Designing a minibinder for a Bacteroides TonB domain

An arginine stands out at this binding site, projecting from a strand beside a stretch of nonpolar surface. It belongs to the target, a TonB C-terminal domain-containing protein from Bacteroides, whose sequence here may cover just one domain. The binder is a helical miniprotein of 73 residues.

Target sequence: MDDNANVAETTLASSEDTGGKVEVKYIASTVEEEPEEQVIFEVVENMPEFPGGMSELMQYFSKNIKYPTIAQENGTQGRVIVQFVVNRDGSIVDPVVVRSIDPYLDREALRVIMAMPKWKPGMQRGKSVRVKFTVPVQFRLQ

Starting binder: MSLLEKILEYQKKYQEKFLEYKKEREENGKEPISYAEFFDLILDIAEEFQELGMEFDFKTLEKAVKLIKELLQ

Predicted starting complex, target first:
């Protein structure tokens, strides 16, 4: 009674097996696969880019970062490093703080990253692809 | 161009240097640090060079990578 390899897939497979032609694609679906559209690259021929270039990204941070009052009062400064995925359409998803300073700075860094406009997506062999990108968000007092 | 703009502009190079470091580490049976940690160390070293009045360019990046490799030896 131990069909662990079949437990999650048994109900779907049984409902789609008609008496006519067997769909070989269904047997292959028990094998883990990753659609090409979900693959995330780290290095590509053309890396993703903020609209107008990386100087515009720095200007975006300068204009949009709001130094949290508590962090300012505590004298807390430094860089929060955020990693995120630039999708094939340029949308920004899955931001993660990979170097933390404190909760107030980390939250503000995440806010400005999530509020960015769409980026120019990365390109590999003439196709837009999903690329993981890492940026520092700098907090300096004075 | 700010230090951060220079570092972001070189990000493909950092990734390539990290992959070299990672391969070398794994061949010696040792665990590599993450790319995020490697990148953060580059930034720390770059800021120290800048505080000493050194301009940050690709040559100083190569020195920073060497220092990181020696430190993690």
């Amino acid at each position: 009674m131990d069909d662990n390899a079949n437990v999650a897939e048994t109900t779907l497979a049984s409902s789609e097996d008609t008496g006519g032609k067997v769909e070989v694609k269904y047997i292959a679906s028990t094998v883990e696969e990753e659609p090409e559209e979900q693959v995330i690259f780290e290095v590509v021929e053309n890396m993703p880019e903020f609209p107008g270039g990386m100087s515009e990204l720095m200007q975006y941070f300068s204009k949009n970062i709001k130094y949290p009052t508590i962090a300012q009062e505590n004298g807390t400064q430094g860089r929060v490093i955020v990693q995120f995925v630039v999708n094939r359409d340029g949308s920004i998803v899955d931001p993660v703080v990979v170097r933390s300073i404190d909760p107030y700075l980390d939250r503000e860094a995440l806010r400005v990253i999530m509020a960015m406009p769409k980026w120019k997506p990365g390109m590999q062999r003439g196709k837009s692809v999903r690329v993981k990108f890492t940026v520092p968000v700098q907090f300096r007092l004075q | 161009m700010s230090l951060l703009e220079k570092i972001l502009e070189y990000q493909k190079k950092y990734q390539e240097k990290f992959l070299e470091y990672k391969k070398e580490r794994e061949e010696n049976g040792k665990e590599p640090i993450s790319y995020a940690e490697f990148f953060d160390l580059i930034l720390d070293i770059a800021e120290e060079f800048q505080e000493l009045g050194m301009e940050f360019d690709f040559k100083t990046l190569e020195k920073a990578v060497k220092l990181i490799k020696e430190l993690l030896q």

All structures and binding effects described here are predicted by computation, and none is measured.

At the start, the binder's first helix runs past target Met58, Met54, Phe133 and Val43. Its second helix faces that arginine, Arg79, along with target Ile81, Arg99 and Pro136. Each trial mutates the parent, meaning the highest-ranking binder so far, and the target never changes.

Trial 1. Q: What does Leu8→Lys/Ala36→Leu do? Leu8, in the first helix, rests against target Met54 and Val135, while Ala36, in the second, meets target Val98. A: The variant ranks lower and is dropped. It cannot be placed reliably on the target, so its contacts are unknown. Lysine probably brings charge onto a nonpolar patch, and leucine may crowd the space that alanine fills.

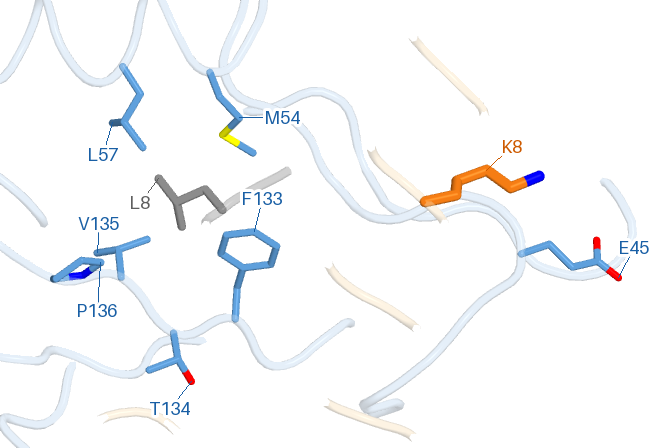
Leu8→Lys is laid onto the parent's pose near target Met54, Val135 and Pro136, with the old side chain gray, the new one orange and target residues blue. Dashes in these pictures mark polar contacts in a single prediction; the discussion ignores those that don't recur across predictions.

Trial 2. Q: How does Leu4→Glu/Leu8→Ala/Lys12→Ala fare? Along the first helix, Leu4 touches target Met58 and Pro136, Leu8 target Met54 and Val135, and Lys12 target Val43. A: The modelled interaction gets weaker, and the parent stays. No dependable pose emerges, plausibly because successive turns of the helix lose their nonpolar contact surface together.

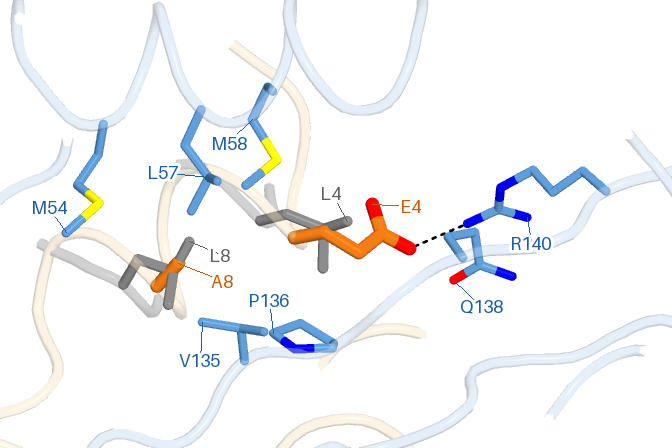
Leu8→Ala and Leu4→Glu appear with target Met54, Met58, Val135 and Pro136.

Trial 3. Q: What follows from Leu43→Ile/Ala64→Val? Leu43, in the second helix, lies against target Arg79 and Pro136, while Ala64, in the third, has no lasting target contact. A: This design ranks higher and becomes the parent. Ile43 keeps the same partners and Val64 gains none, while binder Glu9 now sits near the like-charged target Glu49. These contacts do not explain the gain.

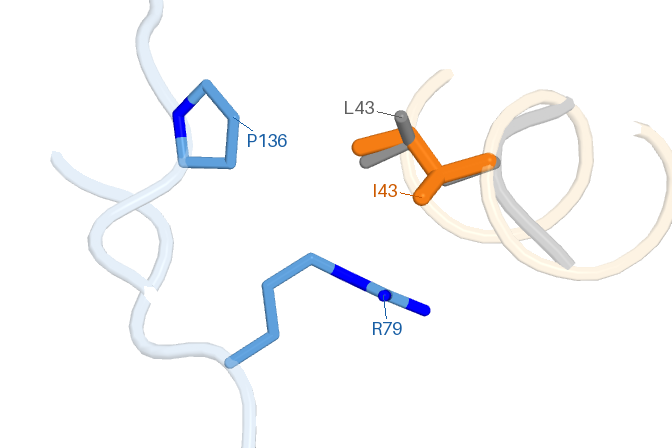
Leu43→Ile is shown beside target Arg79 and Pro136, with the old binder laid onto the new pose.

Trial 4. Q: What about Glu9→Pro/Gln11→Phe/Ala36→Val? Glu9 touches target Met54 near Glu49, and Ala36 meets target Val98. Gln11 lies against target Phe133 and Thr134, hydrogen-bonding to the latter's backbone. A: The variant ranks far lower and is discarded, with no trustworthy pose. Proline may disrupt the first helix, and the phenylalanine side chain cannot make glutamine's hydrogen bond.

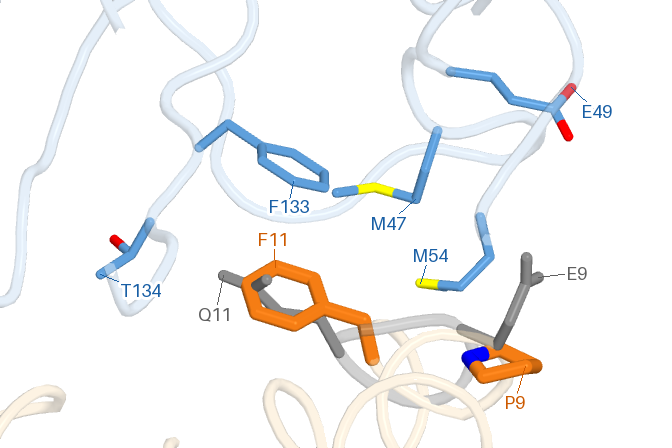
Gln11→Phe and Glu9→Pro are drawn with target Glu49, Met54, Phe133 and Thr134.

Trial 5. Q: Where does Leu4→Ser/Glu5→Asp/Leu19→Phe lead? Leu4 contacts target Pro136, and Leu19 grazes target Glu42 and Val43. Glu5 lies along target Met54, Ser55 and Met58, hydrogen-bonding to the serine's backbone. A: The modelled interaction gets much weaker, leaving the parent in place. The pose is uncertain. Short polar side chains may cover this largely nonpolar surface poorly, and both serine and aspartate favor helices less than the residues they replace.

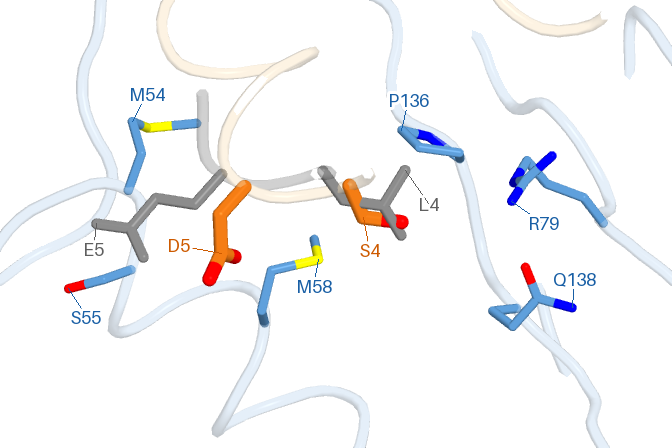
Glu5→Asp and Leu4→Ser appear near target Met54, Ser55, Met58 and Pro136.

Trial 6. Q: How does the second helix take Ala36→Ser/Asp40→Ile? Ala36 touches target Val98, while Asp40 meets target Ile81 and forms salt bridges with target Arg79 and Arg99. A: The design ranks lower and is set aside. Its pose shifts, with Ser36 hydrogen-bonding to target Glu42, Gln83 and Thr134, and Ile40 resting against target Ile81 and Val98. Binder Leu8 leaves target Val135 and Pro136, while the later turns of its helix gain contact with target Val43 and Met47. The new contacts apparently do not repay the lost salt bridges and packing.

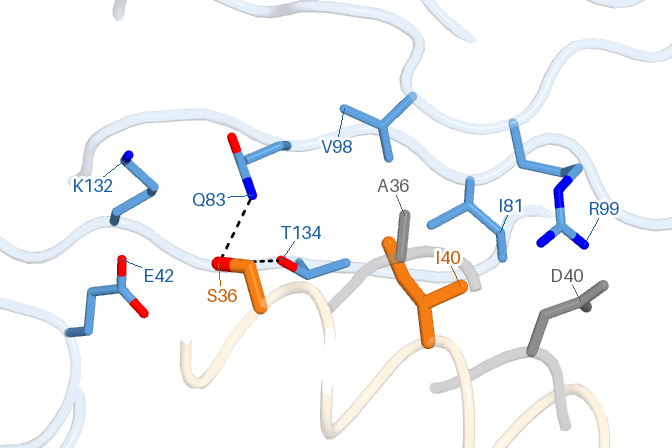
Asp40→Ile and Ala36→Ser are shown among target Glu42, Ile81, Gln83, Val98, Arg99 and Thr134.

Trial 7. Q: What comes of Glu9→Ile/Phe39→Leu? Glu9 touches target Met54 close to Glu49, and Phe39, in the second helix, covers target Ile81, Thr134 and Pro136. A: The modelled interaction gets stronger, and both mutations carry forward. Ile9 keeps the methionine contact, probably with less repulsion from the nearby acid. Leu39 only brushes target Thr134, while binder Ala36 gains target Ile81 and binder Leu8 loses target Pro136. Either mutation could account for the gain.

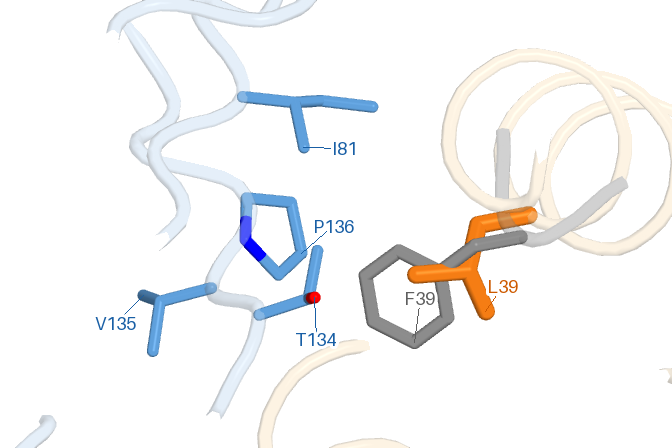
Phe39→Leu is drawn beside target Ile81, Thr134 and Pro136.

Trial 8. Q: What is the effect of Gln11→Phe/Leu19→Trp? Gln11 contacts target Phe133 and hydrogen-bonds to the backbone of target Thr134, while Leu19 skims target Glu42 and Val43. A: This pair ranks far lower, so the parent stands. No reliable pose is found. Both trials containing Phe11 go badly, which suggests that glutamine's hydrogen bond matters, although neither isolates it.

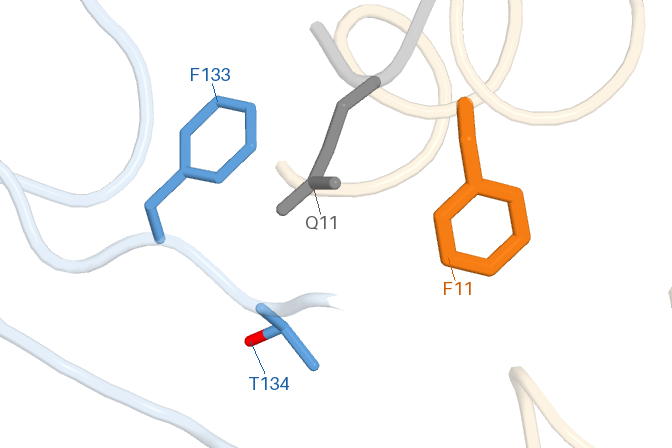
Gln11→Phe is laid onto the parent's pose next to target Phe133 and Thr134.

Trial 9. Q: How does Leu4→Tyr/Glu5→Lys/Asp44→Met compare? Leu4 meets target Met58, Pro136 and Gln138, and Glu5 meets target Ser55 and Met58. Asp44, in the second helix, pairs with target Arg79. A: The modelled interaction gets far weaker, and the variant is dropped. Tyr4 keeps leucine's partners, Lys5 makes only glancing contact, and Met44 has no steady partner. Binder Glu47 also loses a salt bridge to target Arg140, so reduced charge pairing is a likely cause.

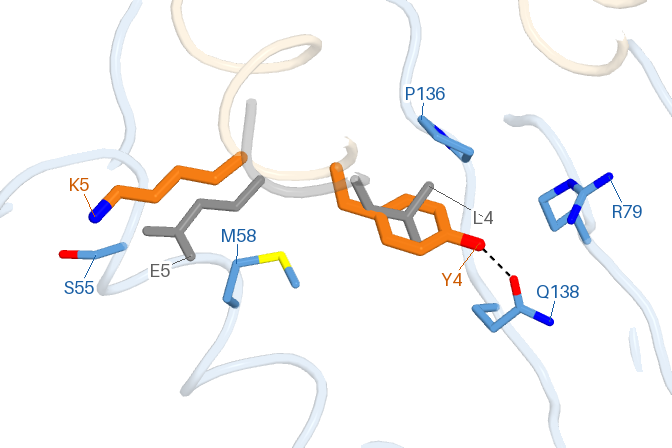
Leu4→Tyr and Glu5→Lys appear with target Ser55, Met58, Pro136 and Gln138.

Trial 10. Q: What happens with Gln11→Val/Asp40→Ala/Ile43→Val? Gln11 bonds to the backbone of target Thr134, Asp40 bridges target Arg79 and Arg99, and Ile43 leans on target Arg79 and Pro136. A: The result ranks much lower and is not kept. Its placement is unresolved, but these smaller nonpolar side chains can supply neither the hydrogen bond nor the salt bridges, which probably costs it.

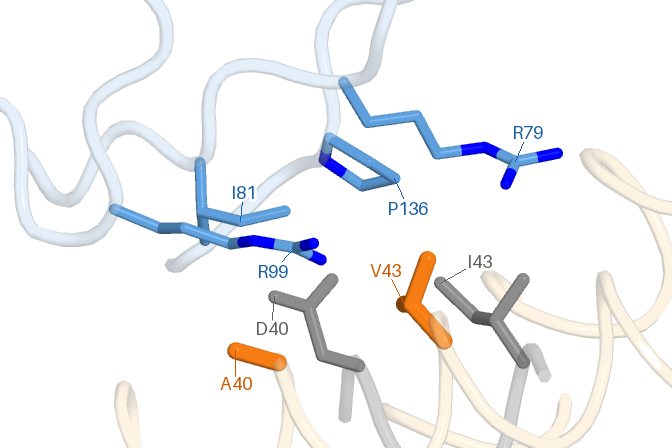
Asp40→Ala and Ile43→Val are shown with target Arg79, Ile81, Arg99 and Pro136.

Trial 11. Q: What does Glu5→Ala/Ile68→Val bring? Glu5 lies against target Ser55 and Met58, while Ile68, in the third helix, makes no steady target contact. A: The variant ranks higher and takes over as parent. Ala5 settles against target Met54, binder Leu8 regains target Pro136, and Val68 stays out of the interface. A small, helix-favoring alanine may seat the first helix better, though an indirect effect of Val68 is also possible.

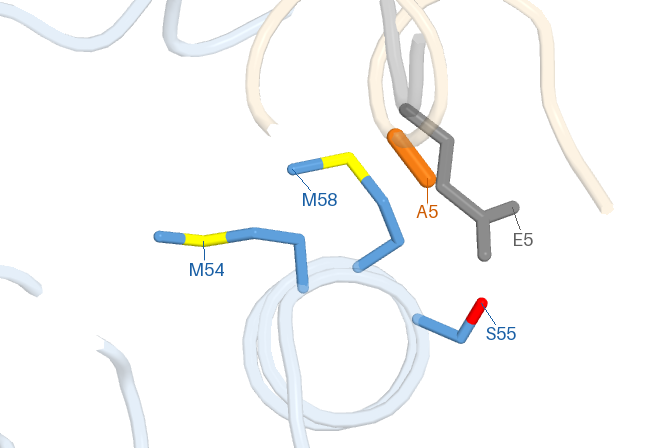
Glu5→Ala is drawn near target Met54, Ser55 and Met58.

Trial 12. Q: How does Ala5→Glu/Arg25→Glu/Leu39→Phe turn out? Ala5 touches target Met54, Leu39 grazes target Thr134 and Pro136, and Arg25, late in the first helix, has no regular target partner. A: The modelled interaction gets weaker, and the parent is retained. Glu5 reaches target Met54, Ser55 and Met58, and Phe39 again covers target Ile81, Thr134 and Pro136, but binder Leu4 loses target Met58. Smaller residues may fit better at positions 5 and 39 despite touching less, although the charge reversal at 25 clouds the comparison.

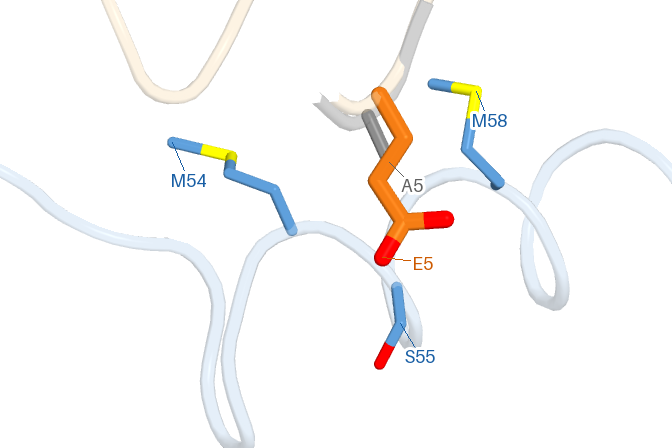
Ala5→Glu appears beside target Met54, Ser55 and Met58.

Trial 13. Q: What results from Ile9→Pro/Lys12→Phe? Ile9 contacts target Met54. Lys12 stretches over target Val43 and Met47 and hydrogen-bonds to the backbone of target Val44 and Glu45. A: The design ranks far lower and is discarded. Pro9 still touches target Met54, but Phe12 keeps only target Met47, and binder Ala5, Leu8 and Glu16 all lose contacts. Missing hydrogen bonds to the loop and a proline-distorted helix are both plausible causes.

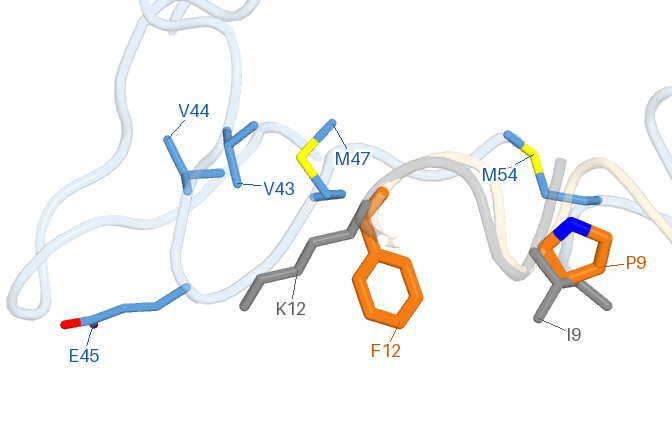
Lys12→Phe and Ile9→Pro are shown with target Val43, Val44, Glu45, Met47 and Met54.

Trial 14. Q: How does the first helix respond to Leu8→Ile/Glu16→Lys? Leu8 sits among target Met54, Val135 and Pro136, and Glu16 touches target Val43. A: The modelled interaction gets much weaker, so neither mutation is kept. Ile8 trades target Val135 for Phe133, while Lys16 keeps target Val43. Isoleucine's branching near the backbone or the reversed charge may be responsible, but such modest contact changes do not explain so large a drop.

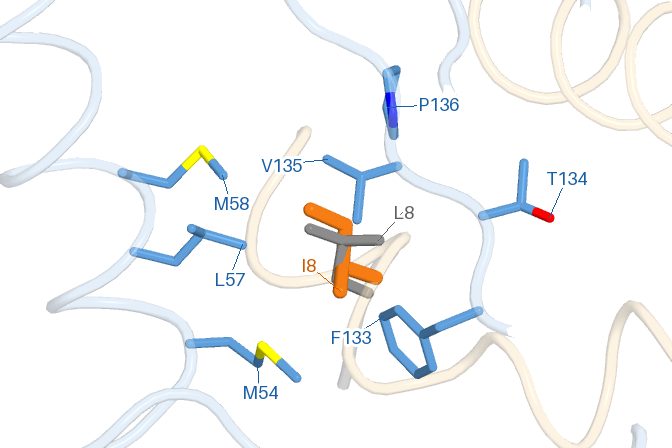
Leu8→Ile is drawn among target Met54, Phe133, Val135 and Pro136.

Trial 15. Q: Where does Leu19→Met/Asp40→Tyr land? Leu19 lightly contacts target Glu42 and Val43, while Asp40 meets target Ile81 and pairs with target Arg79 and Arg99. A: It ranks much lower, and the parent holds. Met19 merely brushes target Glu42, and Tyr40 lies against aspartate's partners without forming salt bridges. Binder Glu37 picks up a bridge to target Arg99, but this seems a poor substitute for an acid that reaches both arginines.

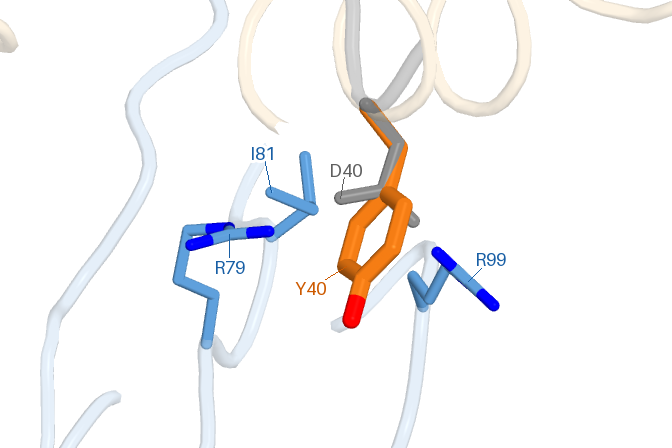
Asp40→Tyr appears with target Arg79, Ile81 and Arg99.

Trial 16. Q: What about Leu4→Ile/Leu8→Ile? Leu4 touches target Met58, and Leu8 touches target Met54, Val135 and Pro136. A: The modelled interaction gets weaker, and the variant is set aside. Ile4 moves to target Pro136, Ile8 loses target Met54, and binder Ala5 switches from target Met54 to Met58. Since leucine and isoleucine are equally large and both nonpolar, side-chain shape probably matters here.

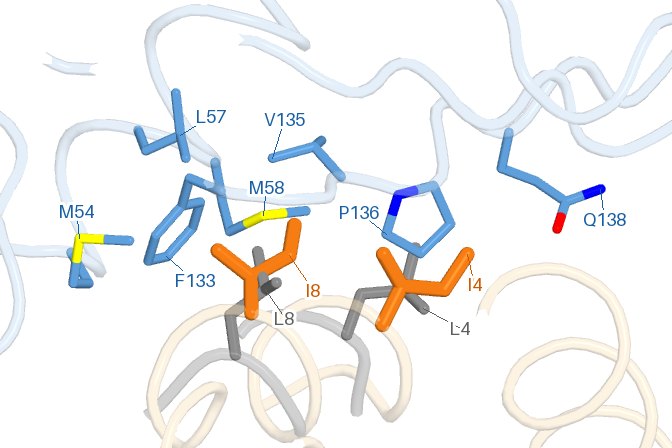
Leu8→Ile and Leu4→Ile are shown near target Met54, Met58, Val135 and Pro136.

Trial 17. Q: How does Leu4→Met/Gln15→Phe/Leu52→Met fare? In the first helix, Leu4 meets target Met58 and Gln15 meets target Val43, while Leu52, in the second, has no lasting target contact. A: This variant ranks higher and becomes the parent. Met4 spans target Met58 and Pro136, Phe15 covers target Glu42 and Val43, and Met52 gains no partner. Binder Asp40 adds a backbone hydrogen bond with target Arg79, although Leu8 loses target Pro136 and Gln11 loses target Phe133. The flexible methionine and the broad ring may cover their patches better, but no mutation can be credited alone.

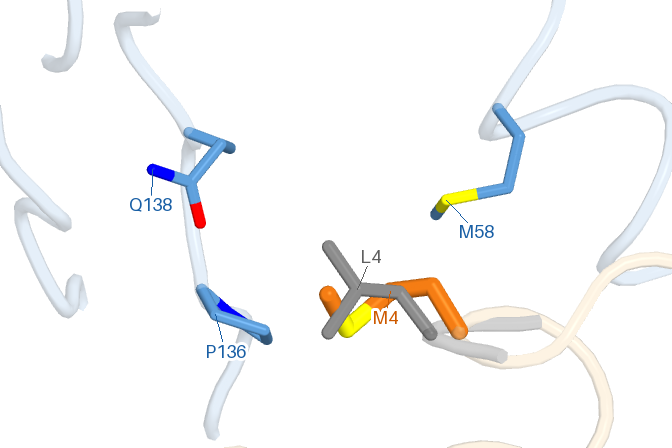
Leu4→Met is drawn beside target Met58, Pro136 and Gln138.

Trial 18. Q: What follows from Phe15→Met/Asp40→Lys? Phe15 rests against target Glu42 and Val43, and Asp40 engages target Arg79, Ile81 and Arg99. A: The modelled interaction gets far weaker, and the parent stays. Met15 keeps the loop contacts, but Lys40 touches only target Arg99, and binder Glu47 loses its bridge to target Arg140. The likeliest reason is that a positive charge now faces the arginines in place of an acid.

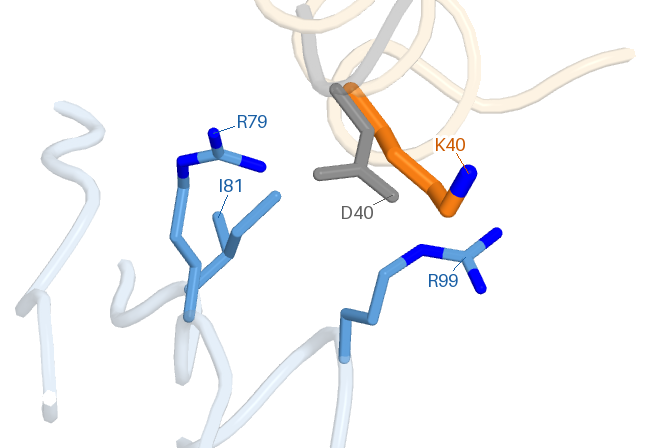
Asp40→Lys appears next to target Arg79, Ile81 and Arg99.

Trial 19. Q: What does Ile9→Ser/Lys12→Leu/Phe15→Trp do? Ile9 contacts target Met54, and Phe15 contacts target Glu42 and Val43. Lys12 crosses target Val43 and Met47 and bonds to the backbone of that loop. A: The variant ranks far lower and is dropped. Ser9 hardly reaches target Met54, Leu12 retains only target Met47, and Trp15 keeps phenylalanine's partners. Losing lysine's hydrogen bonds and isoleucine's nonpolar contact probably outweighs the packing gained by binder Gln11 and Leu39.

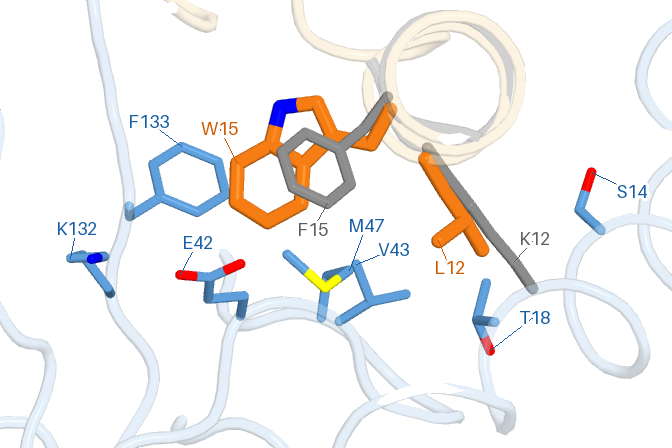
Lys12→Leu and Phe15→Trp are shown with target Glu42, Val43, Met47 and Phe133, with the old binder laid onto the new pose.

The best design overall comes from trial 17 and ranks far higher than the start, with a confidently predicted interface. It carries Leu4→Met/Glu5→Ala/Glu9→Ile/Gln15→Phe/Phe39→Leu/Leu43→Ile/Leu52→Met/Ala64→Val/Ile68→Val.

Final binder: MSLMAKILIYQKKYFEKFLEYKKEREENGKEPISYAEFLDLIIDIAEEFQEMGMEFDFKTLEKVVKLVKELLQ

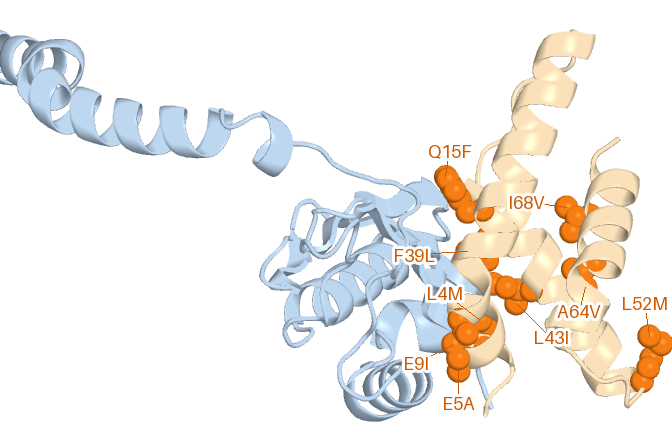
The final complex shows the target in pale blue and the binder in pale orange, with side chains that differ from the start as orange spheres.

The predictions favor a first helix that presents a nonpolar face to target Met54, Met58 and Pro136, with methionine at binder position 4, a small alanine at 5, leucine at 8 and isoleucine at 9. Further along, they favor side chains that hydrogen-bond to the target's backbone: Gln11 for target Thr134, and Lys12 for target Val44 and Glu45. Binder Phe15 and Glu16 cover target Val43 in the same loop.

On the second helix, they favor acids facing the arginines. Binder Asp40 pairs with target Arg79 and Arg99, Asp44 with target Arg79, and Glu47 with target Arg79 and Arg140. Beside these, the preferred residues are a small Ala36 against target Ile81 and Val98, an aliphatic Leu39, and Ile43 against target Arg79 and Pro136.

The predictions disfavor removing the acids at binder positions 40 and 44, replacing the hydrogen-bonding residues at 11 and 12 with nonpolar ones, putting proline at 9, and exchanging Leu8 even for isoleucine. Because every trial combines mutations, these preferences are inferences, best supported at positions such as 8 and 40, where different replacements point the same way.